Nanobody design against a peptidoglycan-associated protein

The target is a peptidoglycan-associated protein from unclassified Acidobacteriota, possibly a single domain of it: MSPEVGTVSPEGSTKVSPSDSTTYVITATGPGGSADASARVTLSAPPPPPAPEAPKPSLEEIFAREVRDAYFDYDRAEIRADAREALGKTADFLKNYPQVKVTVEGHCDERGSTEYNLALGDRRASAAKQYLVTLGVSADRLGTVSFGKEKPFCNEHAEPCWQQNRRGHFVMAR

The starting nanobody, numbered sequentially along the chain, is: QVQLQESGGGLVQPGGSLRLSCAASGTSLEYYALGWYRQAPGKERELVASINPGGITSYAESVEGRFTISRDNVKNTLYLQMNSLKPEDTAMYYCRDLYGKSWGQGTQVTVSS

Co-folded model of the target and the binder:
């Protein structure tokens, strides 16, 4: 945009957006002649324009960020201290988004029989659900399912993998 | 796709320390379950440490108490702090998403007197 704004009506305003310090001259022309007014726009180095804002996160993205798995010790379904912290954040999410329902998936590592681990997964899912209920989440928003050892997160035969498989995992329900 | 680059390996005496780094580009590591693997000469790769998005860590018995896995979400970097190194820790070390299918170049750790 040039430093001079063109002819304007006797009343009005015109927005300008200079990139550098610029003096503007406005010339009003009418039956009685011309009159000038000037104003200097001084730019202190403005903060750079913000980068285009990233799109607002979808509900699914917020869910993935805020709702964490609850992890368990070998052969146990007790809610560990770290799981209480994670479930606290999950409860906060569910309170902020009251229309959301979730299913708690109970998962186990590979050790033991399929039948034993189906039952253990059910106890883990139920324990996580029960803890969320104590935090004020309505039970009708919380389903449970057990996958036992049948849907492993990882397949290595070592504790770093087994710990990642011992979890209550959350998915949004319809 | 996440691209991972290992670094920080080297030659160190028994009892020494090293910190391995795994830098990511293309996506945030915050949402991945990640692991450090190692492969000694003549052996299969083994998973020695893991960390998940919630920060839950776990270790193979052979390294527990000596190795620490951590993640810096600001730097988008995974670390393995290795203390009290033993000759048995000599291996090529790799970082990877636990669901991943491909391996990077790795970084060599050699522990010898």
């Amino acid at each position: 945009m040039s430093p001079e704004v063109g002819t304007v009506s006797p009343e009005g305003s015109t927005k300008v957006s200079p990139s550098d310090s610029t003096t503007y001259v406005i010339t009003a022309t009418g039956p009685g002649g011309s009159a000038d007014a000037s104003a200097r726009v001084t730019l202190s180095a403005p903060p750079p324009p913000p980068a285009p804002e990233a799109p607002k996160p979808s509900l699914e993205e917020i869910f993935a960020r805020e709702v964490r798995d609850a992890y368990f010790d070998y052969d146990r379904a007790e809610i560990r201290a770290d799981a209480r912290e994670a479930l606290g954040k999950t409860a906060d999410f569910l309170k902020n988004y009251p229309q959301v329902k979730v299913t708690v998936e109970g998962h186990c590592d590979e050790r033991g029989s399929t039948e034993y681990n189906l039952a253990l997964g059910d106890r883990r899912a139920s324990a996580a659900k029960q803890y969320l209920v104590t935090l004020g989440v309505s039970a009708d928003r919380l389903g449970t399912v057990s996958f036992g050892k049948e849907k492993p997160f990882c397949n290595e035969h070592a504790e770093p993998c087994w710990q990642q498989n011992r979890r209550g995992h959350f998915v949004m329900a319809r | 796709q996440v691209q991972l680059q290992e670094s920080g390996g080297g030659l160190v005496q028994p009892g020494g320390s090293l910190r391995l780094s795994c830098a990511a580009s293309g996506t945030s590591l915050e949402y991945y379950a990640l692991g450090w693997y190692r492969q000694a000469p003549g052996k299969e790769r083994e998973l020695v440490a893991s960390i998940n998005p919630g920060g839950i860590t776990s270790y193979a018995e052979s390294v527990e108490g000596r190795f620490t896995i951590s993640r810096d979400n600001v730097k988008n970097t995974l670390y393995l702090q290795m203390n009290s190194l033993k000759p048995e820790d000599t291996a090529m070390y790799y970082c990877r998403d636990l669901y991943g299918k491909s391996w990077g170049q790795g970084t060599q750790v050699t522990v010898s007197s």

All complexes described here are computer models, and all binding outcomes are predictions rather than measurements.

The first variant, G55D in CDR2, is predicted to bind better and becomes the running best. Neither glycine nor aspartate holds a steady contact with the target, so the contacts leave the gain unexplained.

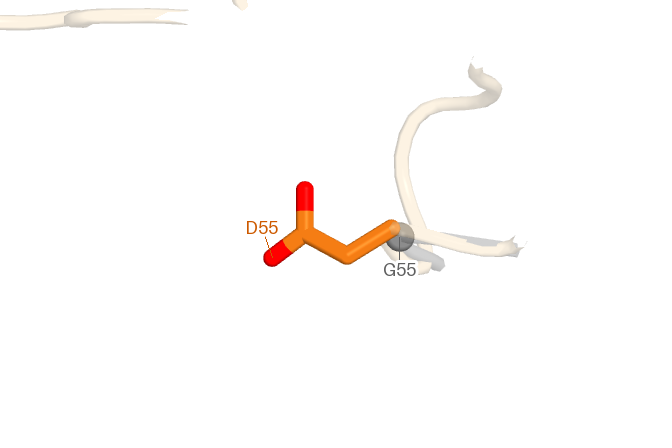
G55D, with no target residue near enough to draw; close-ups show old side chains in gray, new ones in orange and target residues in blue. These views use one predicted model apiece and draw its polar contacts as dashes; only those that persist from model to model count as bonds in the text.

S58R and Y59H together in CDR2 are predicted to be severely damaging. Binder Ser58 hydrogen-bonds to the backbone of target Glu159 and rests against Pro160 and Gln163, while binder Tyr59 only grazes Glu159 and Pro160. The variant cannot be placed reliably, and this pair alone cannot show which substitution is responsible.

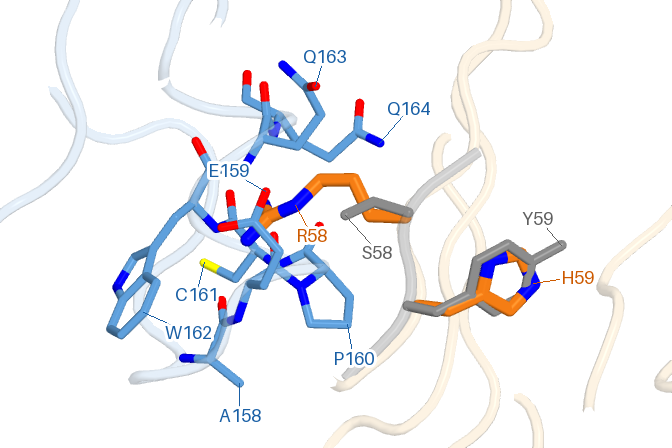
S58R and Y59H overlaid on the earlier pose, with target Ala158 through Gln164.

Y31W in CDR1 leaves the score essentially unchanged and is not kept. The tyrosine only brushes target Arg65 and Arg68, and tryptophan makes no lasting contact, so little appears to be at stake.

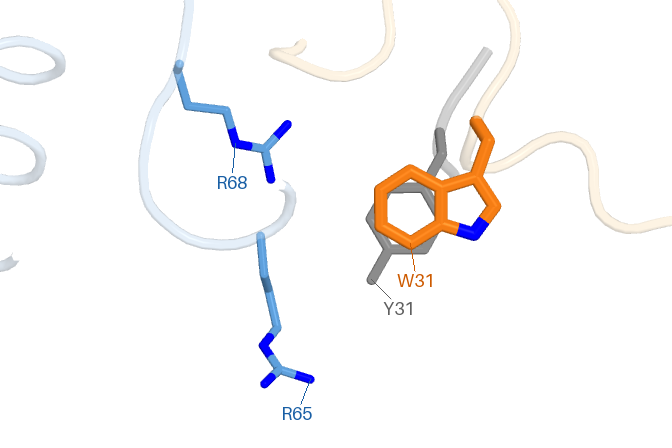
Y31W with target Arg65 and Arg68.

With S58K alone, the modelled interaction gets far weaker. No dependable pose remains, so changing this serine is enough to disrupt the model. A long, positive side chain probably cannot fit where the small hydroxyl reaches the backbone of target Glu159.

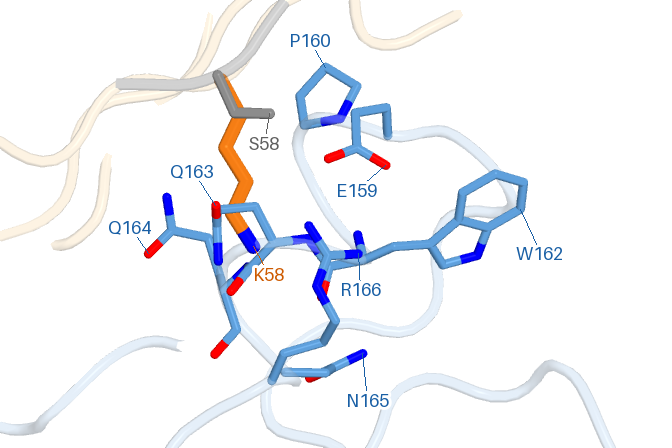
S58K overlaid on the earlier pose, with target residues including Glu159, Pro160 and Gln163.

The CDR1 pair E30M and A33V is superior by the score and joins G55D in the running best. Binder position 30 has no steady contact before or after. Val33 keeps alanine's packing on target Phe153 and also reaches Gln164, while binder Tyr37 in the framework gains a hydrogen bond to target Glu156. Better filling by valine is a plausible cause, but neither substitution is tested alone.

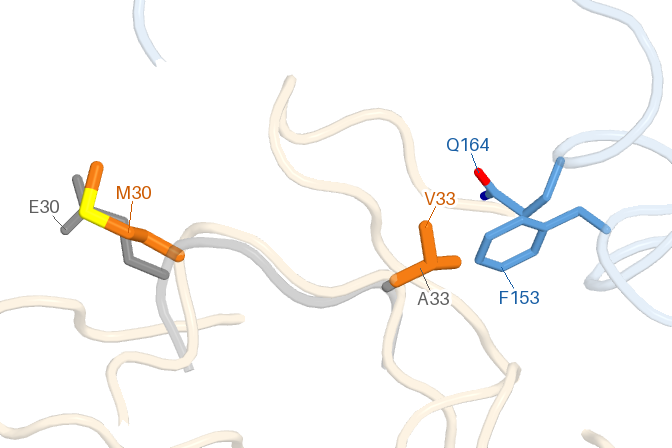
A33V and E30M, with target Phe153 and Gln164.

The N52W variant, in CDR2, is expected to be a much weaker binder. Binder Asn52 both packs against and hydrogen-bonds to target Tyr71 and Gln164. Tryptophan yields no trustworthy complex, suggesting that its bulky ring cannot stand in for the compact amide.

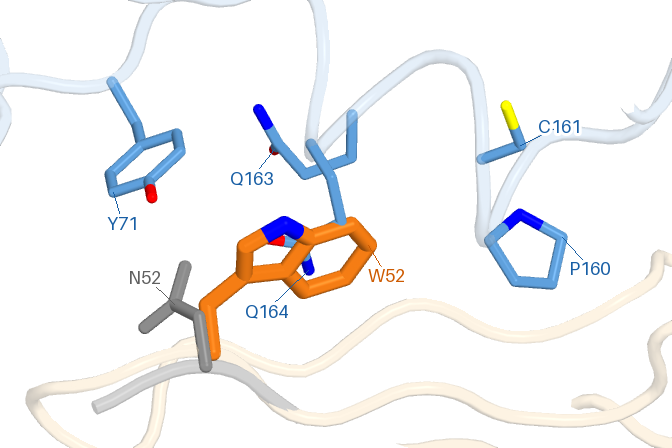
N52W overlaid on the earlier pose, with target residues including Tyr71 and Gln164.

N52L is predicted to bind far worse. Leucine is close to asparagine in size but cannot form side-chain hydrogen bonds with target Tyr71 and Gln164, and again the model finds no reliable arrangement. Polarity therefore seems to matter here as well as size.

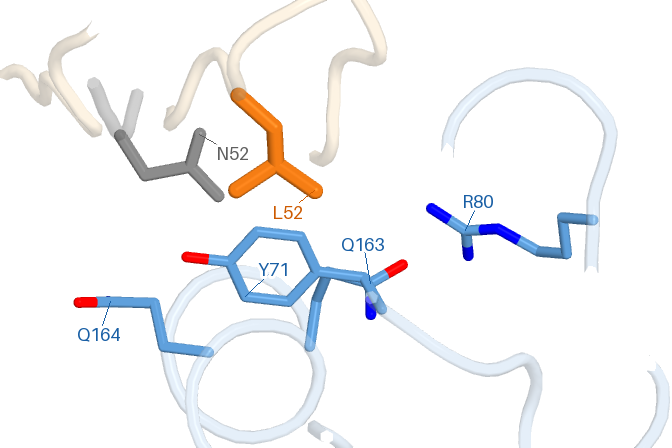
N52L with target Tyr71, Arg80, Gln163 and Gln164.

Y99R in CDR3 is predicted to be advantageous and is carried into the running best. By this stage the tyrosine makes only glancing contact with target Phe153, whereas arginine packs against it and hydrogen-bonds to its backbone. The flexible side chain may reach this residue more easily. The gain comes despite the loss of a hydrogen bond from the backbone of binder Ile56 to target Gln164.

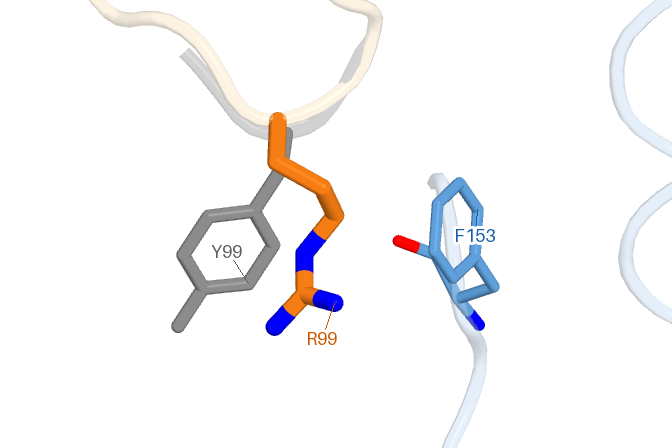
Y99R with target Phe153.

V33P is inferior by the score, so valine stays. Proline still touches target Phe153 but loses the packing on Gln164, even though binder Ile56 regains its backbone hydrogen bond to that residue. The lost packing, or proline's constraint on the backbone, may be responsible.

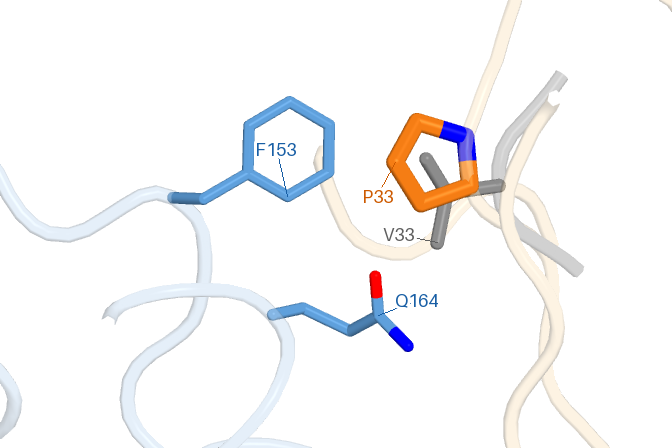
V33P with target Phe153 and Gln164.

I56T in CDR2 makes the modelled interaction weaker. Binder Ile56 lies against target Tyr71, Asp82 and Gln163. Threonine keeps the Gln163 contact and hydrogen-bonds to Asp82 but no longer packs on Tyr71. The new polar bond apparently does not make up for the reduced nonpolar surface.

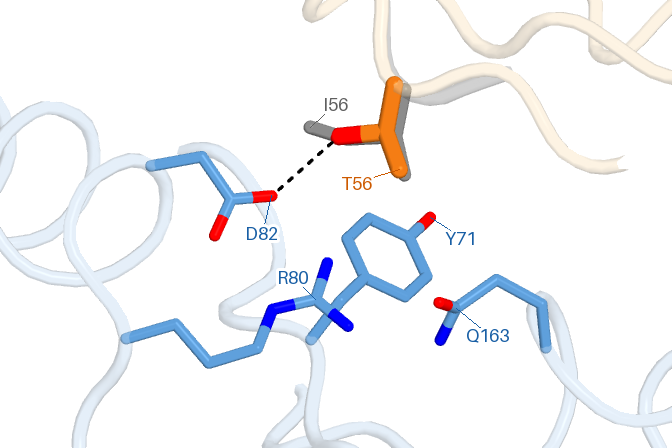
I56T with target Tyr71, Arg80, Asp82 and Gln163.

Combining N52T and S58T gives a variant expected to be a far weaker binder. Thr52 still packs on target Tyr71 but loses both of asparagine's hydrogen bonds. Thr58 touches target Glu159, Pro160 and Gln163 without serine's bond to the Glu159 backbone. Binder Ile56 also comes away from target Gln163, and binder Leu98 from target Cys154. The blame cannot be divided, but being small and polar seems insufficient without the matching geometry.

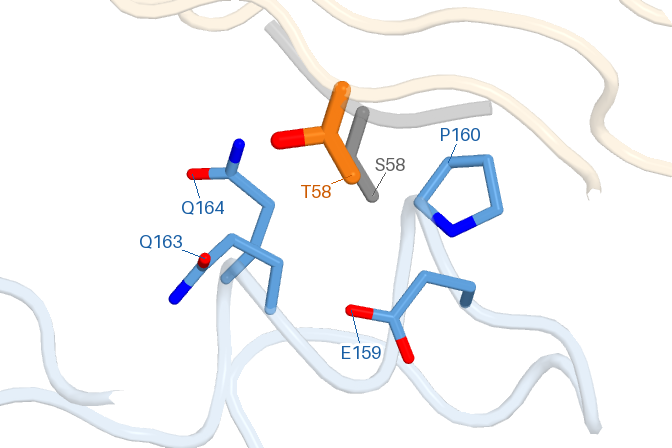
S58T, from the variant that also carries N52T, with target Glu159, Pro160, Gln163 and Gln164.

S50F in CDR2 is predicted to be highly damaging. Binder Ser50 sits against target Pro160 and hydrogen-bonds to its backbone and to Gln164. Phenylalanine lacks the hydroxyl and probably crowds this spot, and no convincing pose emerges.

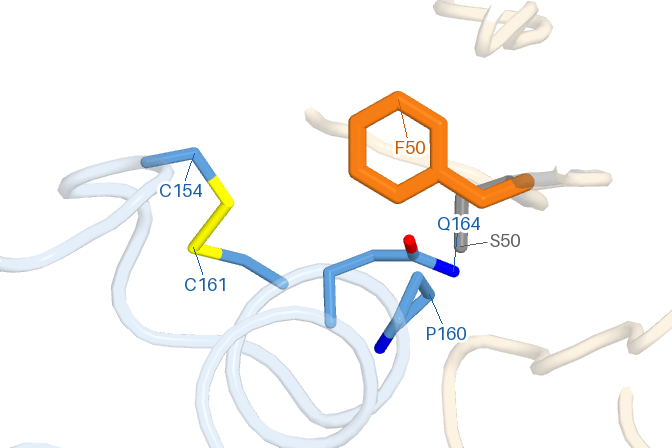
S50F with target Cys154, Pro160, Cys161 and Gln164.

The I56K variant is far inferior by the score. Lysine preserves the packing on target Tyr71 and Gln163, forms a salt bridge with Asp82 and restores the backbone hydrogen bond to Gln164. However, its positive charge lands near target Arg80, and binder Tyr31 loses contact with target Arg65. Repulsion may outweigh the salt bridge. Taken with the threonine result, this suggests that the position prefers a hydrophobic side chain.

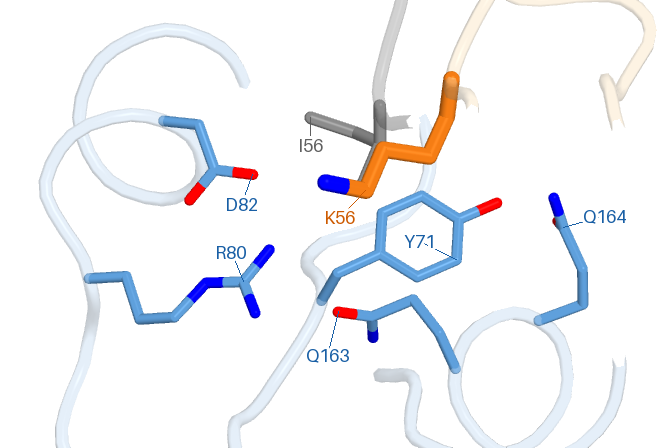
I56K with target Tyr71, Arg80, Asp82, Gln163 and Gln164.

Y31W, now on the updated running best, is predicted to be tolerated with no real change, and tyrosine is retained. In this background both rings pack on target Arg65, so the larger one appears to add nothing.

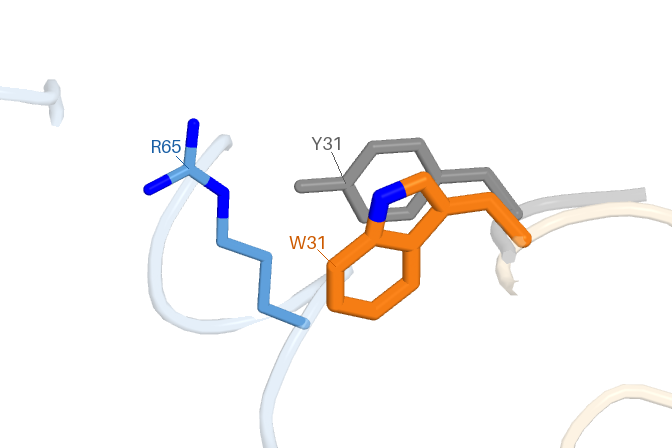
Y31W with target Arg65.

V33I is predicted to bind about as well as the running best and is not adopted. Isoleucine touches target Phe153 and Gln164 just as valine does, suggesting room for the extra carbon but no benefit from it.

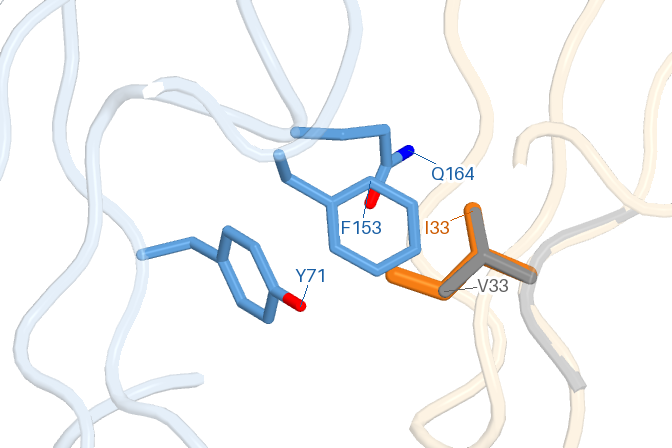
V33I with target Tyr71, Phe153 and Gln164.

With N52Y, the modelled interaction becomes much weaker. The amide's hydrogen bonds to target Tyr71 and Gln164 give way to a variant with no settled pose. Tyrosine has a hydroxyl, but presumably carries it too far out on too large a ring.

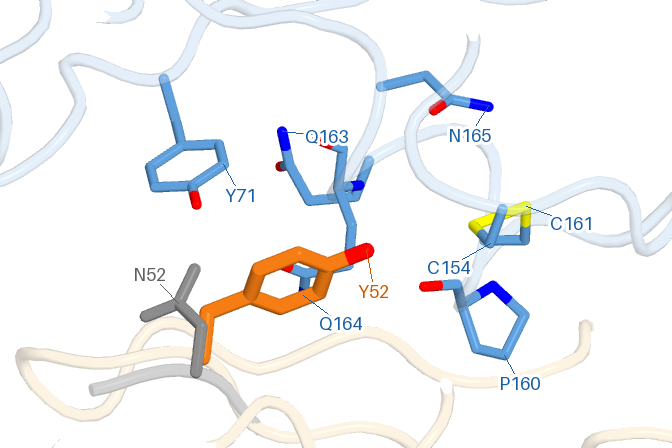
N52Y overlaid on the earlier pose, with target residues including Tyr71 and Gln164.

The best design overall carries E30M, A33V, G55D and Y99R. It has a confidently modelled interface and is predicted to bind far better than the starting nanobody. Its sequence is: QVQLQESGGGLVQPGGSLRLSCAASGTSLMYYVLGWYRQAPGKERELVASINPGDITSYAESVEGRFTISRDNVKNTLYLQMNSLKPEDTAMYYCRDLRGKSWGQGTQVTVSS

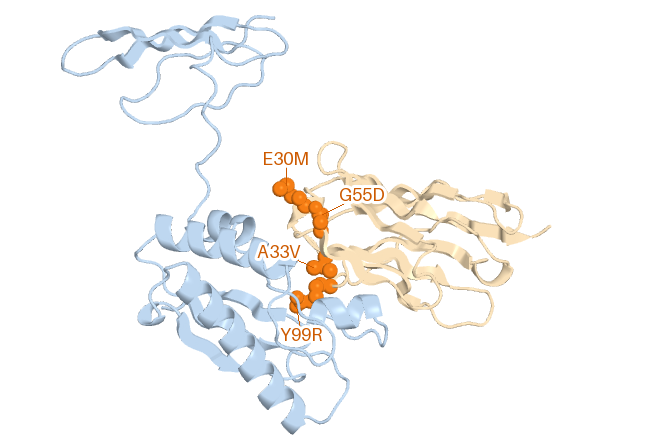
The final complex, with the target in pale blue, the binder in pale orange and side chains that differ from the start as orange spheres.

For this target, the predictions favor a precisely fitted set of small polar side chains in CDR2. Binder Ser50 bonds to the target's Pro160 backbone and Gln164, Asn52 to its Tyr71 and Gln164, and Ser58 to its Glu159 backbone. Every variant that alters one of these three scores far worse. Around them, the models prefer hydrophobic isoleucine at binder position 56 against target Tyr71, valine or isoleucine at 33 against Phe153 and Gln164, and arginine at 99 against Phe153. Either tyrosine or tryptophan serves at 31. Asp55 and Met30 are retained without a steady contact to explain any benefit.

The final model also has binder Tyr37 and Arg96 bonded to target Glu156, binder Leu47 and Ala60 against target Pro160, binder Pro53 against target Arg68, and binder Leu98 against target Phe153 and Cys154, though no variant tests these positions.

The predictions argue against bulky side chains at binder positions 50, 52 and 58, a nonpolar replacement for Asn52, proline at 33, and threonine or lysine at 56. An added hydrogen bond or salt bridge is not enough to predict better binding if it costs packing or brings like charges together.